Nanobody recognition of a RovC-like DNA binding domain

The target is the T6SS transcription factor RovC-like DNA binding domain-containing protein from Alphaproteobacteria.

Target sequence: MRTSAELDPDVADEAPTGDAITAYDEQHFVTYLRLLDAKAENADWKEVARIVLHRDPVAEELRSYRCWQSHLERAQWLSREGYKRLLEQAAANNA

Starting nanobody, numbered sequentially along the chain: EVQLLESGGGEVQPGGSLRLSCAASGFTVSDYYMSWYRQAPGKQREWVSVIFKDGSIHYAESVKGRFTISRDNAKNTLYLQMSSLRAEDTAVYYCTSFKVKSWRDPELYYYWGQGTLVTVKP

Structure prediction before any mutation:
């Protein structure tokens, strides 16, 4: 079983950029999957930043854009390099 | 009602080939991350391969170059073409599906089939 608080956590202004999966990444696997889904559906990045990343793109457009861009790039990297961990962590509560 | 129904398992000689199928019902396979896992006797379940919603494909290092995952969206079916089979590939193979309900609602959906046994004879 998943918990709602763990599925929609607050996020940092910028995602990690290194070659290793971090503790932050593990806490945000569902966040990353939501970003990939939103990108595939061509969702408005301002809506995504507001709903997924808990940012206010009206009040802070540049901060919100950087937050969105960095987390989306991290999610895309994880989908190539860390896909097993990403999927296992996101599904762990259903086993 | 969601179901994943694996088939195509059986006994095969080393170096042989098998094609596993996973017929999905109750959802559209292209809306989900579709994966194969396997569990050998006495071992933990291990991931084998995944096909993402956008069509990107990844493999565990132990099967890369020998196994090919694919899906047929018209038949709503996932496949695993296995070739150059080895004794260590002996396992029950599971089809799985996974998605976040929507990017606006982070509820998780994930499903497993019952498994199909693949035995590679010594």

All structures and judgments of binding here come from computation, and none from experiment.

The first variant carries Ser56→Ile + Tyr59→Phe in the nanobody's CDR2, where Ser56 has no stable contact and Tyr59 grazes target Tyr83. It is predicted to bind better than the starting design and becomes the template for further mutation. Ile56 and Phe59 only brush target Ser79 and Lys84, respectively. Elsewhere, binder Val100 gains target Val30 while binder Tyr33 loses target Leu87. These small shifts do not clearly explain the gain.

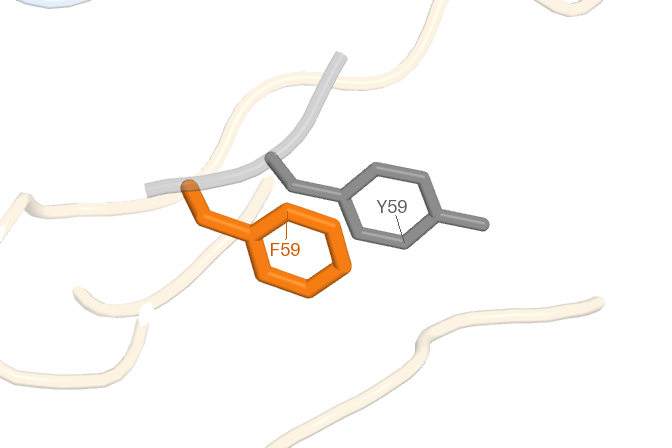
Tyr59→Phe is shown alone, with the old side chain gray and the new one orange; target residues, where drawn in close-ups, are blue. Here and below, any dashes link polar atoms that lie close in one sampled model; the discussion ignores those that don't recur across predictions.

Trp103→Thr + Tyr110→Ser alters CDR3. Trp103 hydrogen-bonds through its backbone to target Arg34 and lies against that residue, Asp37, Ala38, Ala43, Glu47, Val48, Ile51 and Val52. Tyr110 rests on target Asn94. The variant ranks far lower than the template and cannot be placed reliably on the target. Threonine probably cannot fill the space of the indole ring, although the loss of Tyr110 may contribute.

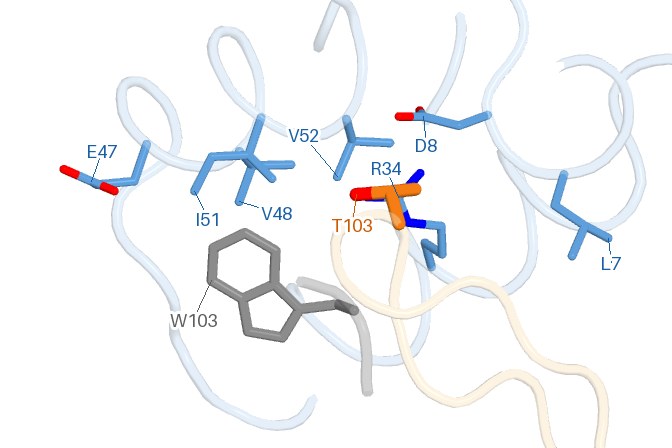
Trp103→Thr is overlaid on the template's pose, near target Arg34, Glu47, Val48, Ile51 and Val52.

In Ile56→Ser + Ile57→Thr + Phe59→Tyr + Tyr110→Phe, the original residues return at 56 and 59, where the template lightly touches target Ser79 and Lys84. Ile57 has no lasting contact, and Tyr110 meets target Asn94. The combination is inferior by the score. Tyr59 still grazes Lys84, but the other new residues have no steady partner. The result is consistent with undoing the earlier gain, though no mutation is isolated.

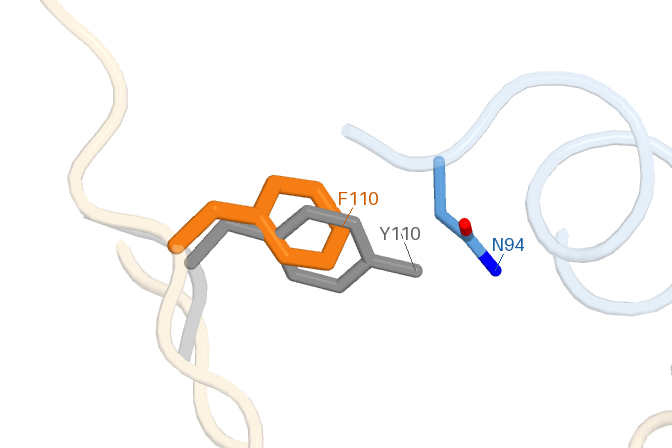
Tyr110→Phe is shown beside target Asn94.

His58→Pro + Trp103→Asp replaces both the tryptophan lying against the target's helices and a CDR2 histidine that hydrogen-bonds to the backbone of target Ser79 and leans on Arg80. The pair is predicted to impair binding severely, and no dependable complex emerges. Proline lacks a hydrogen-bond donor, and aspartate would bring negative charge near target Asp37 and Glu47, so either could be responsible.

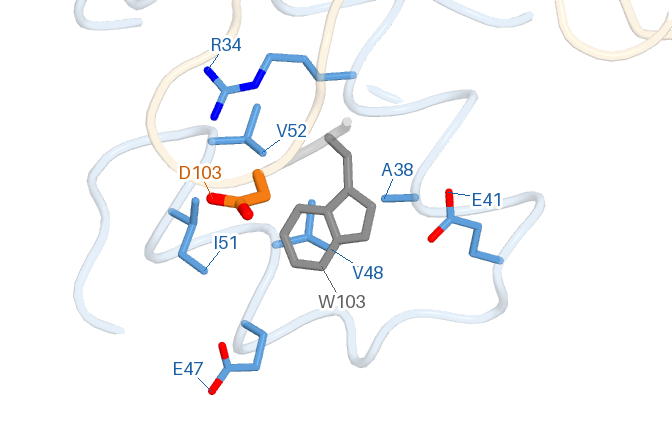
Trp103→Asp is laid onto the template's pose, among target Arg34, Ala38, Glu41, Glu47 and Ile51.

His58→Trp changes only the histidine that engages target Ser79 and Arg80. It is expected to reduce affinity greatly. Trp58 makes no bond to Ser79 and only skims Arg80, while in CDR3 Leu108 loses target Leu7 and Tyr110 loses target Asn94. The larger ring probably cannot reproduce the histidine's hydrogen-bond geometry, and the distant losses suggest that it shifts how the nanobody sits.

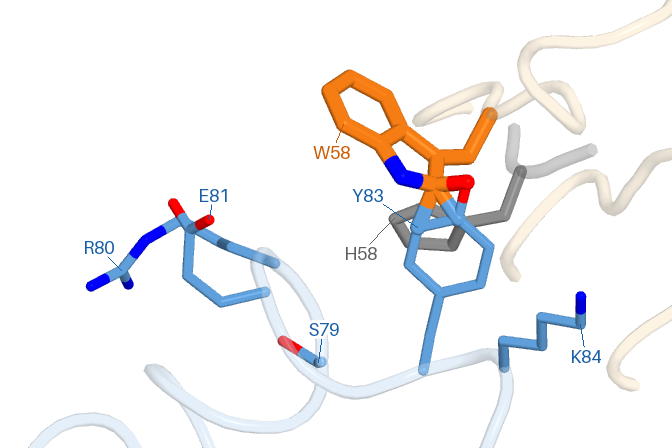
His58→Trp is shown with target Ser79, Arg80, Glu81, Tyr83 and Lys84.

Trp103→Asn + Arg104→Asn replaces the CDR3 tryptophan and its neighbor. Arg104 forms a salt bridge with target Glu47 and lies along Ile51, close to the like charge of target Arg50. This variant is far inferior by the score, with no well-defined binding mode. Small neutral amides presumably supply neither the ring's broad surface nor the ion pair.

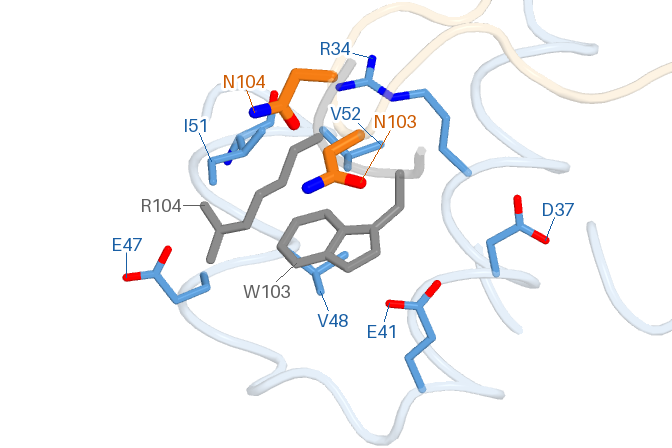
Trp103→Asn + Arg104→Asn is overlaid on the template's pose, near target Arg34, Asp37, Glu47 and Ile51.

Phe52→Asn + Phe59→Tyr + Val100→Thr + Tyr110→Leu spans CDR2 and CDR3. Phe52 covers target Ser79 and Tyr83, Phe59 grazes target Lys84, Val100 meets target Val30 and Leu33, and Tyr110 meets target Asn94. The variant is predicted to bind much worse. Asn52 hydrogen-bonds to Ser79, and Thr100 keeps Leu33 while bonding to target Asp37. However, Leu110 scarcely reaches Asn94, and binder Leu108 loses target Leu7. Polar groups must shed water to pair, so the new bonds and a few contacts gained elsewhere may not repay the lost packing.

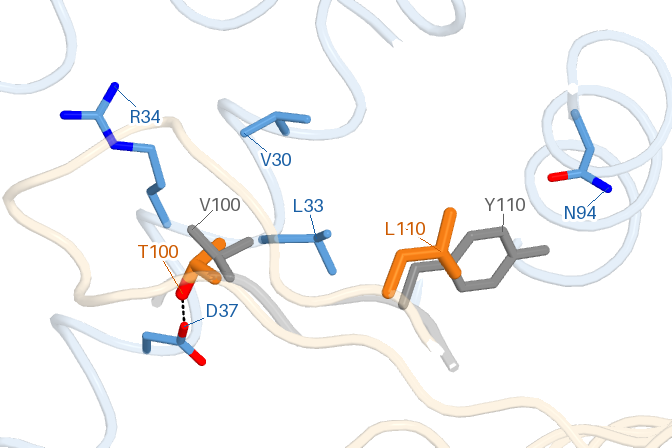
Val100→Thr + Tyr110→Leu is shown with target Val30, Leu33, Arg34, Asp37 and Asn94.

Phe52→Asn + Lys99→Arg + Glu107→Arg + Tyr110→Asp removes the rings resting on target Ser79, Tyr83 and Asn94, and changes two CDR3 residues with no regular partner. It ranks far lower, and its position on the target is uncertain. Losing both aromatic side chains is a plausible cause, but the effect of the arginines cannot be separated here.

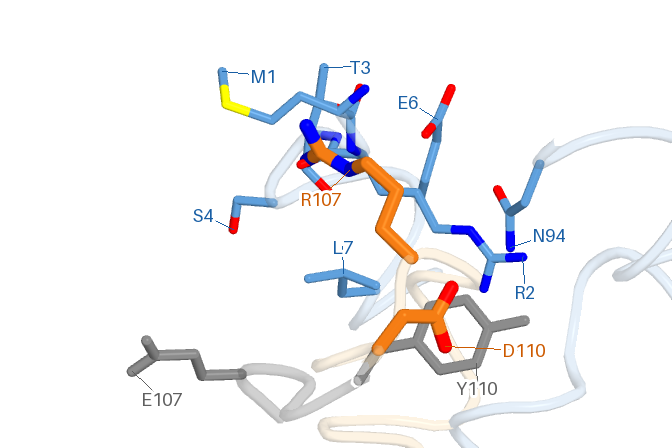
Glu107→Arg + Tyr110→Asp is laid onto the template's pose, near target Arg2, Glu6, Leu7 and Asn94.

Val100→Leu + Pro106→Val keeps two CDR3 positions nonpolar. Val100 touches target Val30 and Leu33, and Pro106 touches target Leu7 and Arg34. The pair is expected to reduce affinity, although both new residues reach more of the target: Leu100 trades Val30 for Arg34 and Asp37, and Val106 adds Asp8 and Val30. The loop backbone also gains bonds to Arg34. Meanwhile, binder Tyr37 loses its hydrogen bond to target Leu87, and binder Phe98 and Leu108 lose target Leu33 and Leu7, respectively. Added bulk or the loss of proline's rigidity may rearrange the loop at its neighbors' expense.

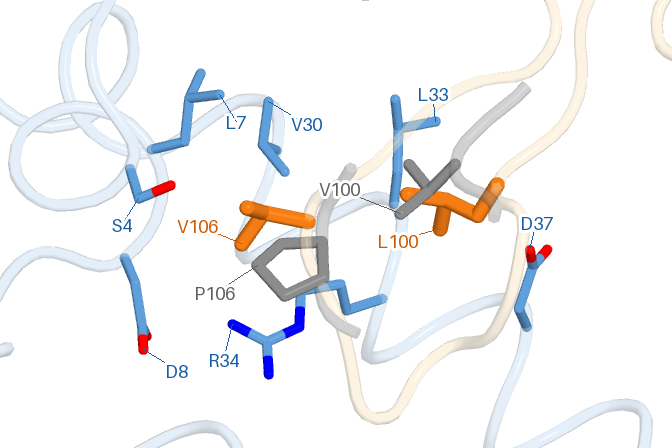
Val100→Leu + Pro106→Val is shown with target Leu7, Asp8, Val30, Leu33, Arg34 and Asp37.

Phe52→Gln exchanges the CDR2 ring over target Ser79 and Tyr83 for a flexible amide. It is predicted to improve binding and is adopted into the template. Gln52 hydrogen-bonds to both the backbone and the side chain of Ser79. Binder Tyr37 gains target Glu88, while binder Val100 loses target Val30. Glutamine, one methylene longer than asparagine, seems to have the reach to satisfy this polar site and more than offset the missing ring.

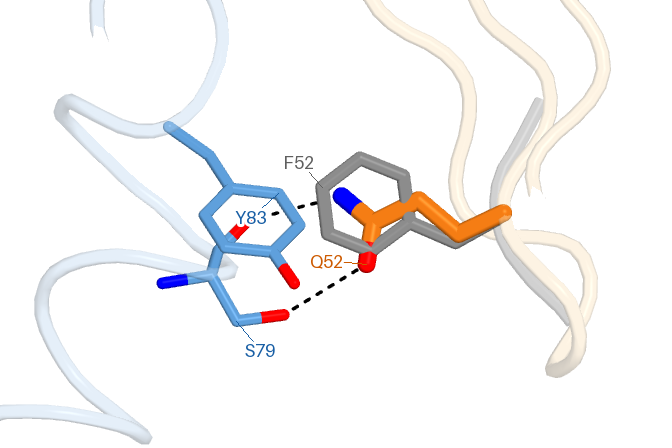
Phe52→Gln is shown with target Ser79 and Tyr83.

Tyr110→Phe alone removes the hydroxyl from the ring against target Asn94. The variant ranks about level with the template, which is retained. Phe110 keeps the Asn94 contact, suggesting that the hydroxyl matters little. Elsewhere, target Leu87 gains binder Trp47 and loses binder Phe98, and binder Tyr37 parts from target Glu88.

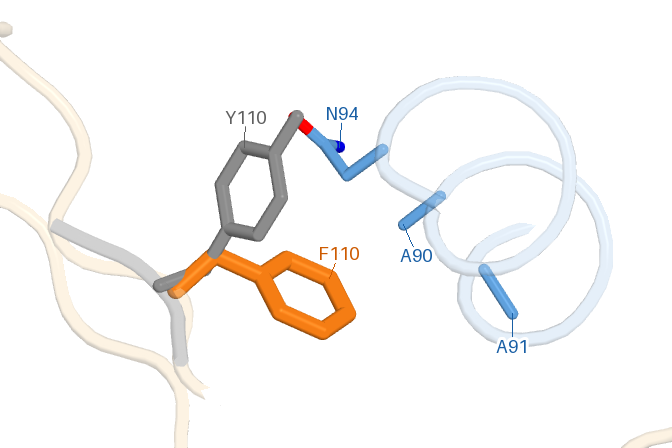
Tyr110→Phe is shown with target Ala90, Ala91 and Asn94.

Tyr33→Met + Trp103→Glu changes a CDR1 tyrosine lying on target Leu33 and Leu87, together with the tryptophan, which in this template also hydrogen-bonds to target Glu41. The variant is predicted to bind far worse and has no trustworthy bound structure. Glutamate probably suits the tryptophan's nonpolar, acid-rimmed site poorly, though Met33 may share the blame.

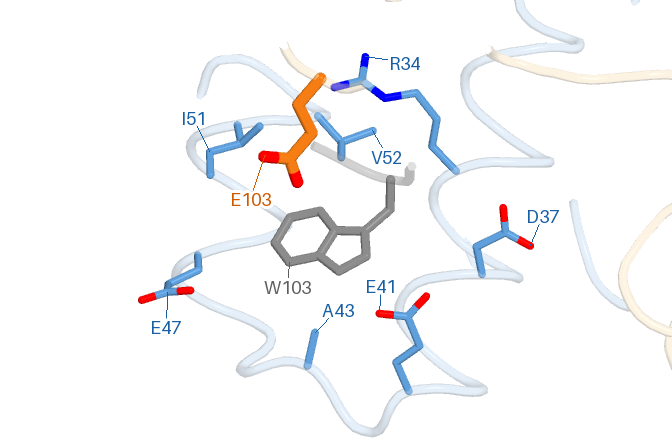
Trp103→Glu is overlaid on the template's pose, among target Arg34, Asp37, Glu41, Glu47 and Ile51.

Phe98→Ala truncates a CDR3 ring nestled against target Phe29, Leu33, Leu87 and Ala90. The result is far inferior by the score. Ala98 makes no persistent contact, and binder Leu108 loses target Arg2, Leu7 and Val30. The phenyl ring appears both to cover a hydrophobic patch and to support the rest of the loop.

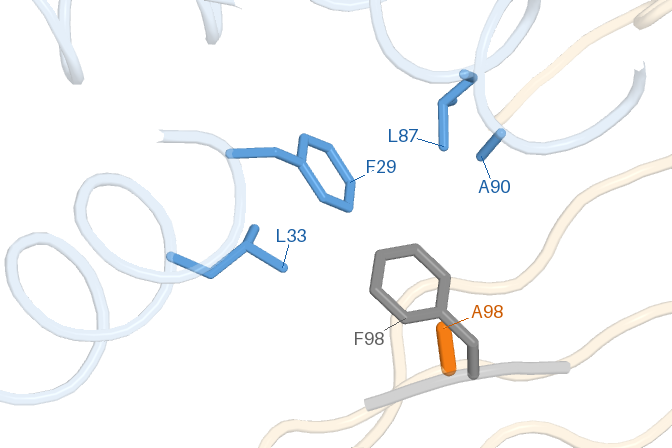
Phe98→Ala is shown with target Phe29, Leu33, Leu87 and Ala90.

Gln52→Asn + Tyr110→Asp shortens the amide bonded to target Ser79 and replaces the ring on target Asn94. The pair is predicted to impair binding. Asn52 merely brushes Ser79, and Asp110 has no stable partner. This fits a need for reach at 52 and a ring at 110, without showing which matters more.

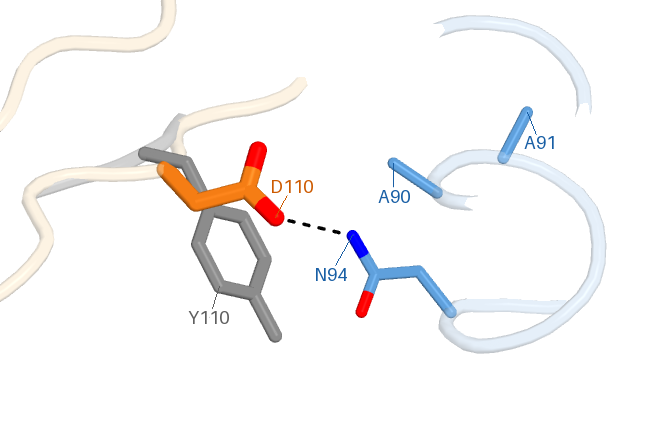
Tyr110→Asp is shown with target Ala90, Ala91 and Asn94.

Lys99→Arg + Glu107→Arg + Tyr109→Leu + Tyr110→Phe lies wholly within CDR3. Lys99 and Tyr109 have no regular contacts, Glu107 grazes target Leu7, and Tyr110 rests on target Asn94. The variant ranks higher and becomes the template. Phe110 now covers target Ala91 as well as Asn94, Arg99 just reaches target Asp37, Arg107 grazes Leu7, and Leu109 remains unengaged. Binder Trp103 and Tyr37 lose packing against target Asp37 and Glu88, respectively. Since Tyr110→Phe alone is neutral, the gain probably involves the other mutations, perhaps through a more positive loop near acidic target residues. The contacts do not settle this.

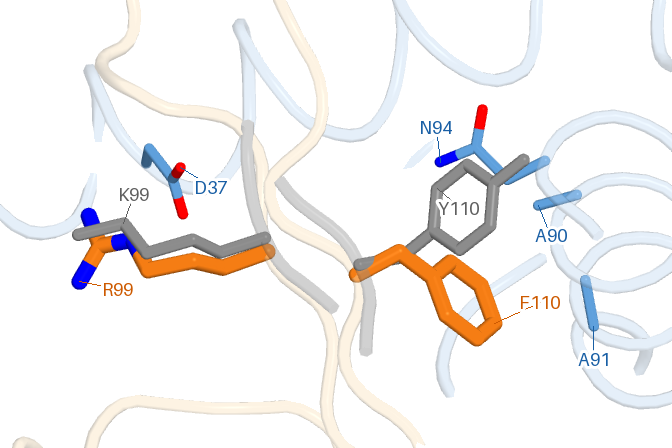
Lys99→Arg + Tyr110→Phe is shown with target Asp37, Ala90, Ala91 and Asn94.

His58→Lys + Phe59→Tyr + Arg104→Trp + Pro106→Met alters CDR2 residues touching target Ser79 and Lys84, and CDR3 residues touching target Glu47, Ile51, Leu7 and Arg34. It is expected to reduce affinity sharply. Lys58 bonds to the backbone of target Arg80 instead of Ser79, and Tyr59 has no steady partner. Trp104 keeps Ile51 but cannot form the Glu47 salt bridge, Met106 adds target Asp8, and binder Phe98 loses target Phe29. The displaced hydrogen bond and missing ion pair are likely contributors.

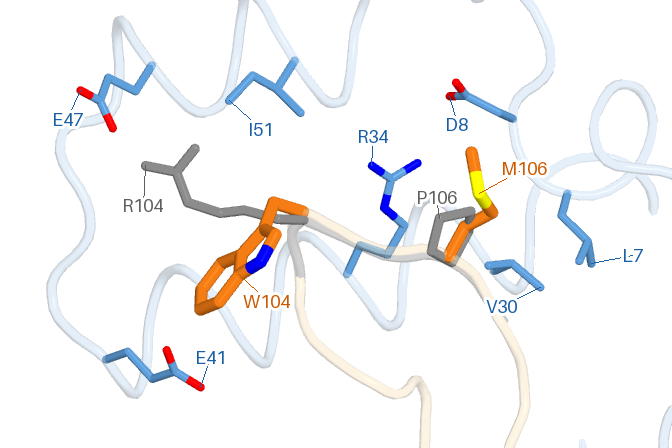
Arg104→Trp + Pro106→Met is shown with target Leu7, Asp8, Arg34, Glu47 and Ile51.

The best design overall carries Phe52→Gln + Ser56→Ile + Tyr59→Phe + Lys99→Arg + Glu107→Arg + Tyr109→Leu + Tyr110→Phe. It is predicted to bind far better than the starting nanobody, and its interface is modelled with confidence.

Final sequence: EVQLLESGGGEVQPGGSLRLSCAASGFTVSDYYMSWYRQAPGKQREWVSVIQKDGIIHFAESVKGRFTISRDNAKNTLYLQMSSLRAEDTAVYYCTSFRVKSWRDPRLLFYWGQGTLVTVKP

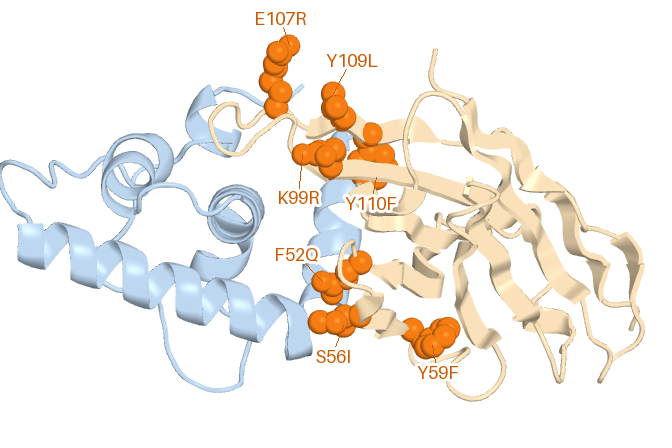
The final complex is shown with the target pale blue, the binder pale orange and the side chains that differ from the start as orange spheres.

The predictions favor a binder with two aromatic anchors in CDR3. Phe98 covers target Phe29, Leu33 and Leu87, while Trp103 lies among target Arg34, Ala38, Val48, Ile51 and Val52. The evidence for Phe98 is direct. Trp103 is never mutated alone, but every variant with a smaller polar or acidic residue there ranks far lower.

Around these anchors, the predictions favor precisely placed polar groups: Gln52 and His58 bonded to target Ser79, and retained salt bridges from Arg104 to target Glu47 and from the untested Lys53 to target Asp37. They also favor a ring at binder position 110, with or without a hydroxyl. Combined mutations lend weaker support to binder Ile56, Phe59, Val100 and Pro106, and to Arg99, Arg107 and Leu109 as a group. The changes they disfavor are shrinking the anchors, replacing His58, and adding local contacts at the cost of established ones elsewhere.